The target is the probable Fe(2+)-trafficking protein from Anaeromyxobacter sp.

Target sequence: MARMVMCKKLGKELPGLTFKPFPNELGQRIYDSVSQDAWKLWLEHFKMIMNEYRLSPADPRSQEILYQQAEQFFFSEGAQLPPDYRPPRSKG

Starting antibody Fv, with heavy chain (HC) and light chain (LC) each numbered sequentially: VH: QVQLVQSGAEVKKPGASVKVSCKASGYTFTDYSIHWVRQAPGQGLEWMGYIDLGDGSTKYNEKFKGKATMTSDTSASTAYMELSSLRSDDTAVYYCAREGYDDGPLEMYWGQGTTVTVSS VL: DIVMTQSPSTLSASVGDRVTITCKASQSVFYFLAWYQQKPGKAPKLLISDADTLQSGVPSRFSGSGSGTEFTLTISSLQPDDFATYFCQQYFNWPWTFGQGTKLEIK

Predicted starting complex, target first:
């Protein structure tokens, strides 16, 4: 049986992640309150950011941007999406 | 066309040093980093470190600090890796590779490899 | 260091089979995961980057999936050219680390 969380991003109870995404406090917050479905939305969001800036992921600057963008995407004021949201297509 | 051409195979005795070269072409040499990766016979791949050709800075896998020294000659578009105090367990194929993100996702361009054999 | 563990270590299969290779990371690498194919005497060939992005010129029968700590490489219909050793690699943190490899052999 999948562990259920009250998903902060989608505003309903959904299956949570099976892993802690970052080895820090932000990672714990995401593990406790972000669903697998919301995580997939985040992956597409962050891929668009990375494609735009073409940064090495292991660069300390990239790491800082990753944490900042993840916190903003999931937890900033007004971050919650409508329950029936569907993301735009990633290719035109 | 990105191309990395490495120096030829080397046979060395224990205690010697070897310097492997990696000549780059088809791109602006100083815009990217060159990584070094080794593969012992019948084994997997092991990252050794990189040199950033823009500022000359290096990062080494802790396992290879003191063993490997990465340098470059910008005028020759060539990266080098020197291995010191060779032992028989340094026998491996050594690859250079260029890390890039020009289209967003990781792109890796590999040299053909340089076999270093250390035997008494 | 982030440890990458592949399974299985060796896989025997026939032409036309669907095969799946698994890579597990000891901590999250997000989506910064690459798959390589390597044939004897050759440099590794990058197949997939960012977990699921197929490299130009790589046949569409190859696909990747996963994020965080568990990733898969799938070959939907195995071809003779696909018998090789496959490695995963994380590039989220230094040092870069590779899985130990999966040798795909003819059954």
């Amino acid at each position: 049986m999948a562990r259920m969380v009250m998903c902060k991003k989608l505003g309903k109870e959904l299956p949570g992640l099976t892993f802690k995404p970052f080895p820090n406090e932000l990672g714990q917050r995401i593990y406790d309150s972000v669903s697998q479905d919301a995580w997939k939305l985040w992956l597409e969001h962050f891929k668009m950011i990375m494609n735009e800036y073409r940064l090495s992921p292991a660069d300390p600057r990239s790491q800082e941007i990753l944490y900042q963008q993840a916190e903003q995407f999931f937890f900033s004021e007004g971050a919650q999406l409508p329950p029936d949201y569907r993301p735009p297509r990633s290719k035109g | 066309q990105v191309q990395l051409v490495q120096s030829g195979a080397e046979v060395k005795k224990p205690g010697a040093s070897v310097k492997v070269s990696c000549k780059a072409s088809g791109y602006t040499f100083t815009d990217y980093s060159i990584h070094w990766v080794r593969q012992a016979p019948g084994q997997g791949l092991e990252w050794m470190g990189y040199i950033d050709l823009g500022d000359g800075s290096t990062k080494y896998n802790e396992k290879f600090k003191g063993k490997a020294t990465m340098t470059s000659d910008t005028s020759a578009s060539t990266a080098y890796m020197e291995l010191s105090s060779l032992r028989s367990d340094d026998t491996a194929v050594y690859y250079c590779a260029r890390e890039g993100y020009d289209d967003g996702p990781l792109e890796m361009y590999w040299g053909q490899g340089t076999t270093v054999t250390v035997s008494s | 260091d982030i440890v990458m563990t592949q399974s299985p270590s060796t896989l025997s299969a026939s032409v036309g089979d669907r095969v799946t290779i698994t890579c597990k990371a000891s901590q999250s690498v997000f989506y910064f995961l690459a798959w390589y194919q390597q044939k004897p005497g050759k440099a590794p060939k990058l197949l997939i980057s960012d977990a699921d992005t197929l490299q130009s010129g790589v046949p569409s029968r190859f696909s990747g999936s996963g994020s965080g700590t568990e990733f898969t490489l799938t070959i939907s219909s195995l071809q003779p050219d696909d018998f090789a050793t496959y490695f995963c690699q994380q590039y989220f943190n230094w040092p870069w680390t590779f899985g130990q490899g999966t040798k795909l052999e003819i059954k």

All structures and effects on binding described here are computed predictions, not laboratory measurements.

## Trial 1: HC P105Q

With HC P105Q in CDR-H3, computed binding goes down slightly. The proline only grazes target N51, and glutamine finds no lasting partner. Neighboring HC D103 and G104 gain hydrogen bonds to target N51, but HC Y101 leaves target R54 and L55, suggesting that proline helps shape the loop. The starting antibody remains the working design.

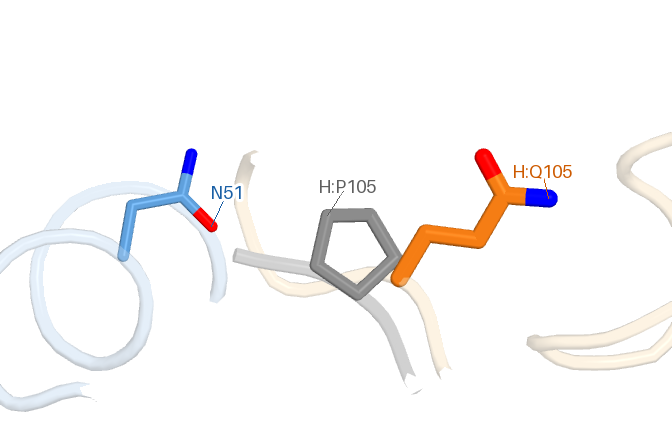
HC P105Q beside target N51, with the old side chain gray, the new one orange and the target blue. In every panel, a dashed line is a polar contact in that particular model; the text goes by what most predictions agree on, which may be fewer bonds.

## Trial 2: LC W94V

The replacement LC W94V in CDR-L3 leaves predicted binding essentially unchanged. Valine rests against target A58 as tryptophan does, so this contact does not seem to need a large ring. The working design keeps tryptophan.

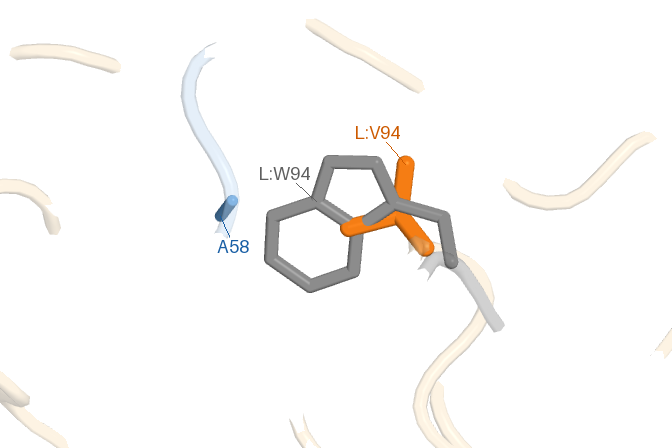
LC W94V beside target A58.

## Trial 3: LC Y31E

Predicted affinity probably decreases with LC Y31E in CDR-L1. Tyrosine lies against target F46 and K47. Glutamate touches target L43 and forms a salt bridge with K47, but gives up F46 and approaches the negatively charged target E44. Lost aromatic packing and repulsion may outweigh the bridge, and tyrosine stays.

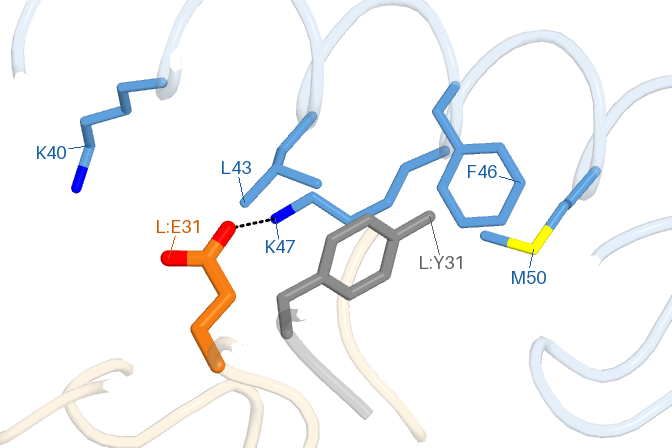
LC Y31E among target L43, F46 and K47.

## Trial 4: HC D102Y

HC D102Y in CDR-H3 comes out far behind in the prediction and is dropped. The aspartate residue makes a backbone hydrogen bond to target R54. With tyrosine, the antibody cannot be placed reliably, so the contacts cannot tell us whether added bulk or lost charge is responsible.

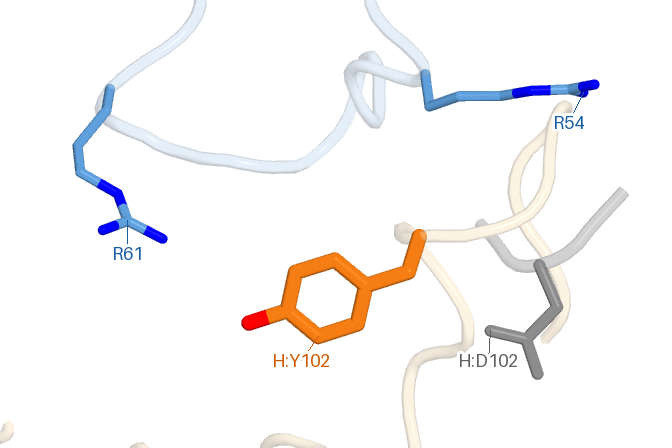
HC D102Y near target R54 and R61, with the old binder overlaid on the new pose.

## Trial 5: LC F92L

Computed binding goes down sharply with LC F92L in CDR-L3. Phenylalanine sits against target Q63 and L66, and its backbone hydrogen-bonds to that glutamine. Leucine is also hydrophobic, yet no dependable binding arrangement emerges, leaving the cause unclear. Phenylalanine is retained.

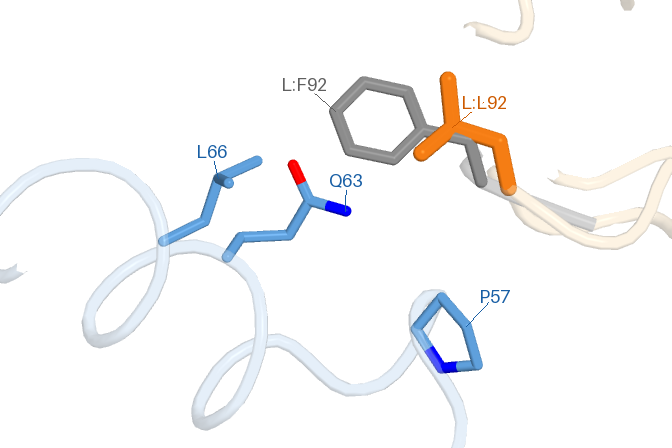
LC F92L with target P57, Q63 and L66.

## Trial 6: LC Q55K

LC Q55K in CDR-L2 is predicted to be harmless, though it offers no gain and is not kept. Neither glutamine nor lysine maintains contact with the target, which may be why the added charge matters little.

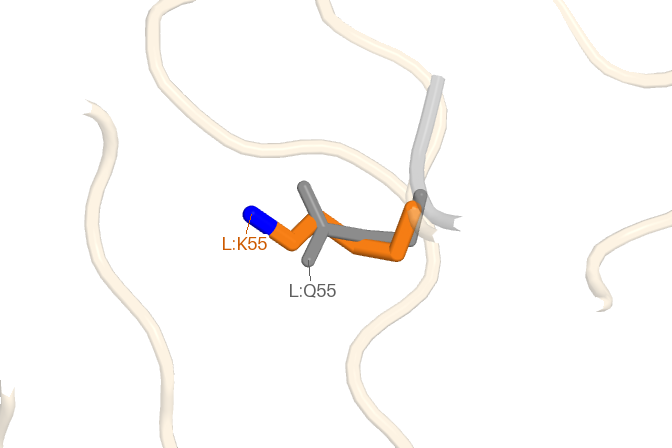
LC Q55K, with no target residue near enough to show.

## Trial 7: LC N93L

Predicted affinity increases with LC N93L in CDR-L3. Asparagine merely brushes target A58 and Q63, whereas leucine settles against Q63. Even a polar residue like glutamine offers methylene groups for a nonpolar neighbor to cover, a plausible source of the gain. The replacement enters the working design.

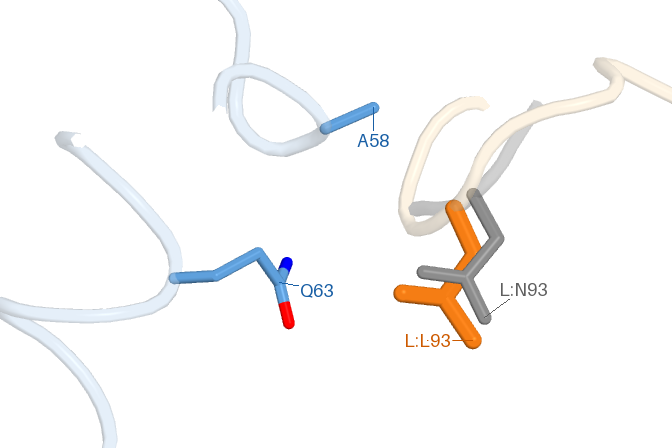
LC N93L beside target A58 and Q63.

## Trial 8: LC F30M and T53A

Together, LC F30M in CDR-L1 and LC T53A in CDR-L2 come out ahead in the prediction. Methionine preserves phenylalanine's contacts with target F22, W39, W42 and L66 and also reaches L43, perhaps because a flexible chain follows this hydrophobic surface more closely. LC position 53 has no persistent target contact before or after.

Elsewhere, LC F32 gains target M50 and HC Y50 gains target A58, while HC Y101 loses packing. Methionine is the more obvious contributor, but neither replacement is tested alone. Both are carried forward.

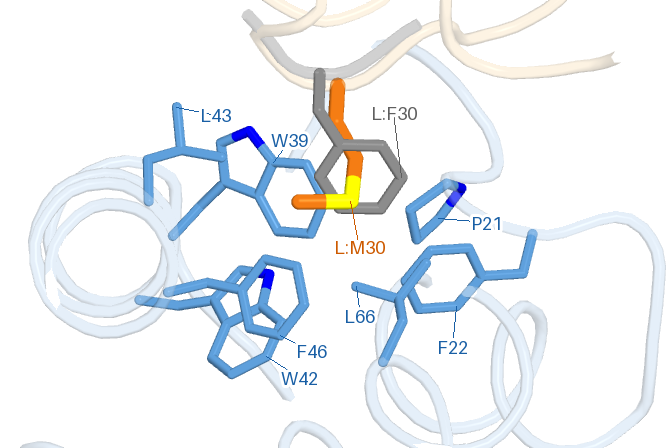
LC F30M among target F22, W39, W42, L43 and L66.

## Trial 9: LC S28M

Predicted binding is about the same after LC S28M in CDR-L1. Serine touches target F19 and P21 and hydrogen-bonds to the proline's backbone. Methionine trades that bond for extra packing against target F22 and W39, while LC M30 loses hold of F22. The changes may cancel, and serine stays.

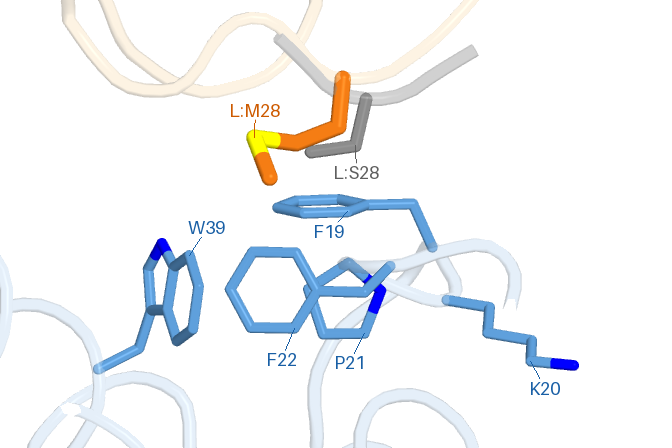
LC S28M with target F19, P21, F22 and W39.

## Trial 10: LC M30F and D50E

Pairing LC M30F in CDR-L1 with LC D50E in CDR-L2 greatly reduces predicted binding. The restored phenylalanine loses target F22 and picks up F46. The aspartate's backbone hydrogen bond to target K47 disappears, leaving the longer glutamate only skimming K47 and N51, and the antibody shifts on the target. Earlier designs accommodate LC F30, which casts suspicion on the glutamate without isolating it. Neither is kept.

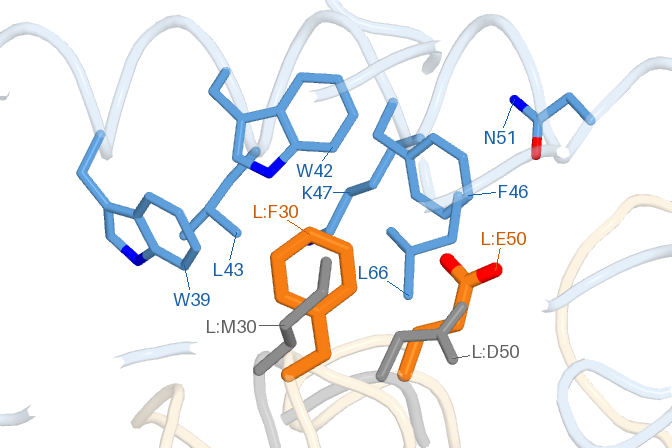
LC M30F and D50E with target W39, F46, K47 and N51.

## Trial 11: LC L33A

Computed binding probably goes down with LC L33A in CDR-L1. Neither residue holds a target contact, and a new salt bridge between HC D102 and target R54 does not explain a decline. Leucine may support the loop from beneath, and it remains in place.

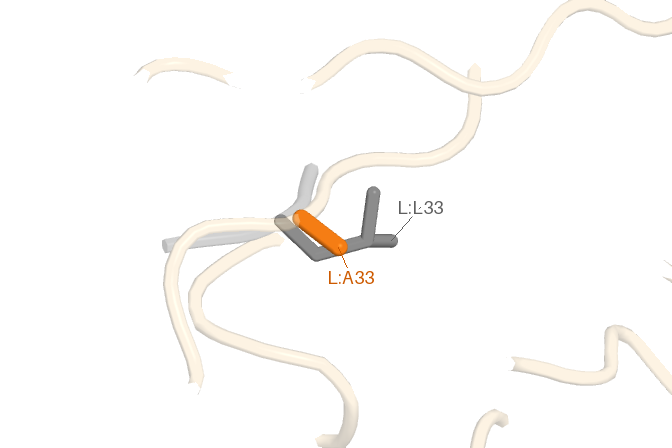
LC L33A, with no target residue within drawing distance.

## Trial 12: LC F92N

LC F92N in CDR-L3 comes out roughly level in the prediction and is not adopted. Asparagine loses the ring's packing against target F22 and L66, but keeps the backbone hydrogen bond to target Q63 and adds one from its side chain. That bond may compensate in a way leucine could not, although the working design has also changed since the leucine trial.

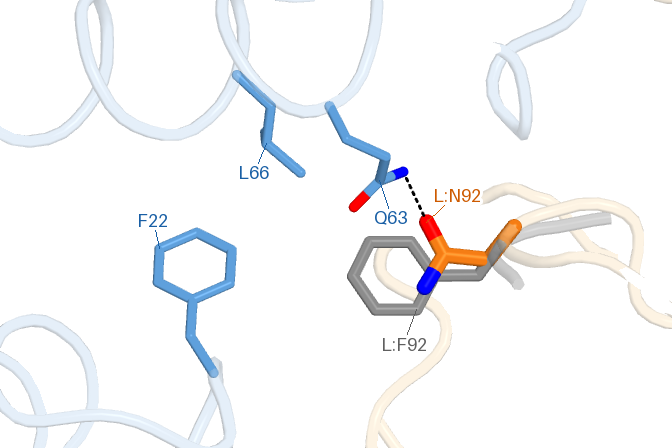
LC F92N beside target F22, Q63 and L66.

## Trial 13: LC Y31F and W96Y

The combination of LC Y31F in CDR-L1 and LC W96Y in CDR-L3 is predicted to be very harmful. Without its hydroxyl, LC residue 31 loses a hydrogen bond to the backbone of target K47, and it also leaves F46. LC residue 96 exchanges packing against target P57 and A58 for a hydrogen bond to target S56, while HC E99 loses its own bond to that serine. Either replacement or both could be responsible, and the pair is discarded.

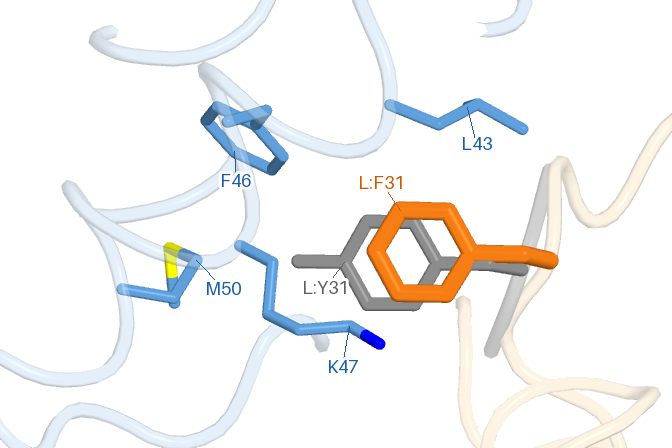
LC Y31F among target L43, F46, K47 and M50.

## Trial 14: HC E99N

Predicted affinity hardly moves with HC E99N in CDR-H3. Glutamate's hydrogen bond to target S56 goes, and asparagine makes no stable contact. The bond may be dispensable, or offset as HC Y101 and D102 gain contacts with target R54. The working design keeps glutamate.

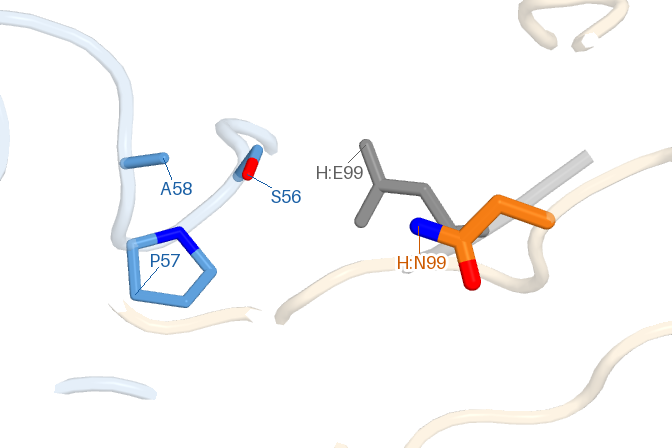
HC E99N near target S56, P57 and A58.

## Trial 15: LC Y31A and F92H

With LC Y31A in CDR-L1 and LC F92H in CDR-L3, predicted binding is reduced. Alanine still touches target F46 but loses L43 and K47. Histidine, like asparagine before it, swaps packing against target F22 and L66 for a side-chain hydrogen bond to Q63. That resemblance points to the missing tyrosine as the likelier cause, without proving it. Neither replacement is retained.

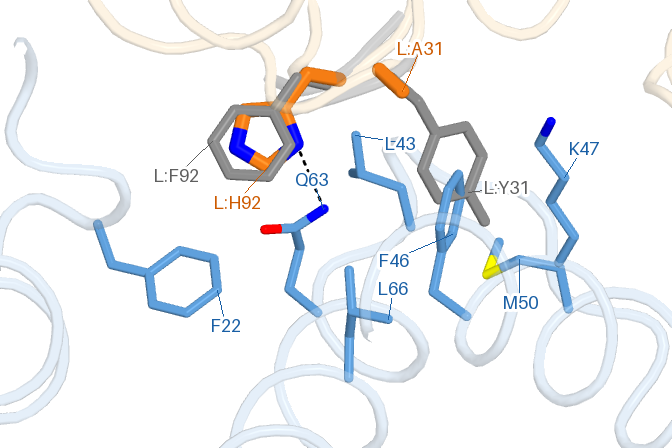
LC Y31A and F92H with target F22, L43, F46, K47, Q63 and L66.

## Trial 16: HC S33R

Computed binding goes up with HC S33R in CDR-H1. Serine has no regular partner on the target, whereas the long, positively charged arginine forms a salt bridge with target D59, likely the main benefit. HC Y101 also regains target R54, L55 and S56, while HC Y50 releases target A58 and LC W96 releases target P57. The replacement joins the working design.

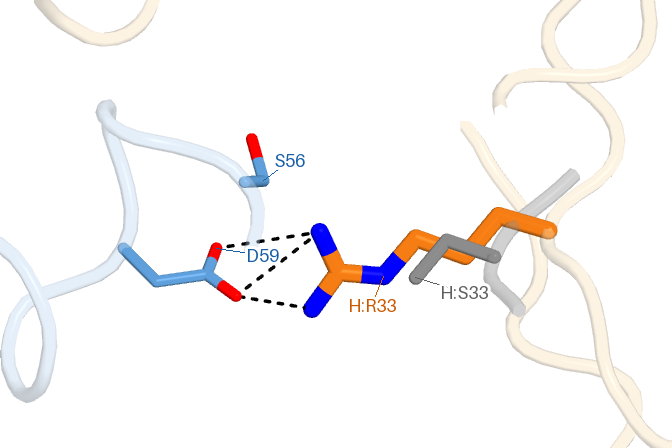
HC S33R beside target S56 and D59.

## The resulting design

The best design of the series carries HC S33R with LC F30M, T53A and N93L. It comes out far ahead of the starting antibody in the prediction, and its interface is modelled with confidence.

Final sequence: VH: QVQLVQSGAEVKKPGASVKVSCKASGYTFTDYRIHWVRQAPGQGLEWMGYIDLGDGSTKYNEKFKGKATMTSDTSASTAYMELSSLRSDDTAVYYCAREGYDDGPLEMYWGQGTTVTVSS VL: DIVMTQSPSTLSASVGDRVTITCKASQSVMYFLAWYQQKPGKAPKLLISDADALQSGVPSRFSGSGSGTEFTLTISSLQPDDFATYFCQQYFLWPWTFGQGTKLEIK

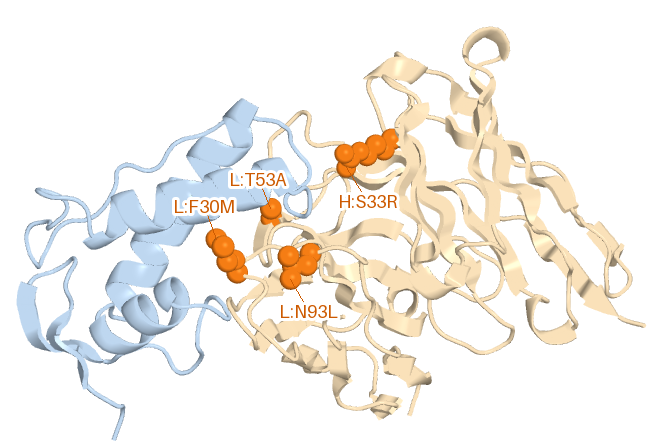
The final complex, with the target pale blue, the binder pale orange and the replaced side chains as orange spheres.

## What this target wants from a binder

The predictions favor hydrophobic coverage of target F22, W39, W42, L43, F46 and L66, supplied here by a flexible methionine at LC 30. Next to it, they favor tyrosine at LC 31 against target L43, F46 and K47. Around target Q63, they prefer leucine to asparagine at LC 93 and accept either phenylalanine's packing or asparagine's hydrogen bonding at LC 92.

Along the target loop from R54 to D59, the favored design lays aromatic HC Y101 against the surface and pairs an arginine at HC 33 with target D59. It also retains the salt bridge between acidic LC D52 and target K47.

The predictions argue most strongly against HC D102Y, LC F92L and the LC pairs M30F with D50E and Y31F with W96Y, so seemingly conservative replacements deserve care. More tentatively, they discourage an acid at LC 31, near target E44, and shortening LC L33. Extra packing that displaces a neighbor's, as with methionine at LC 28, brings no predicted gain.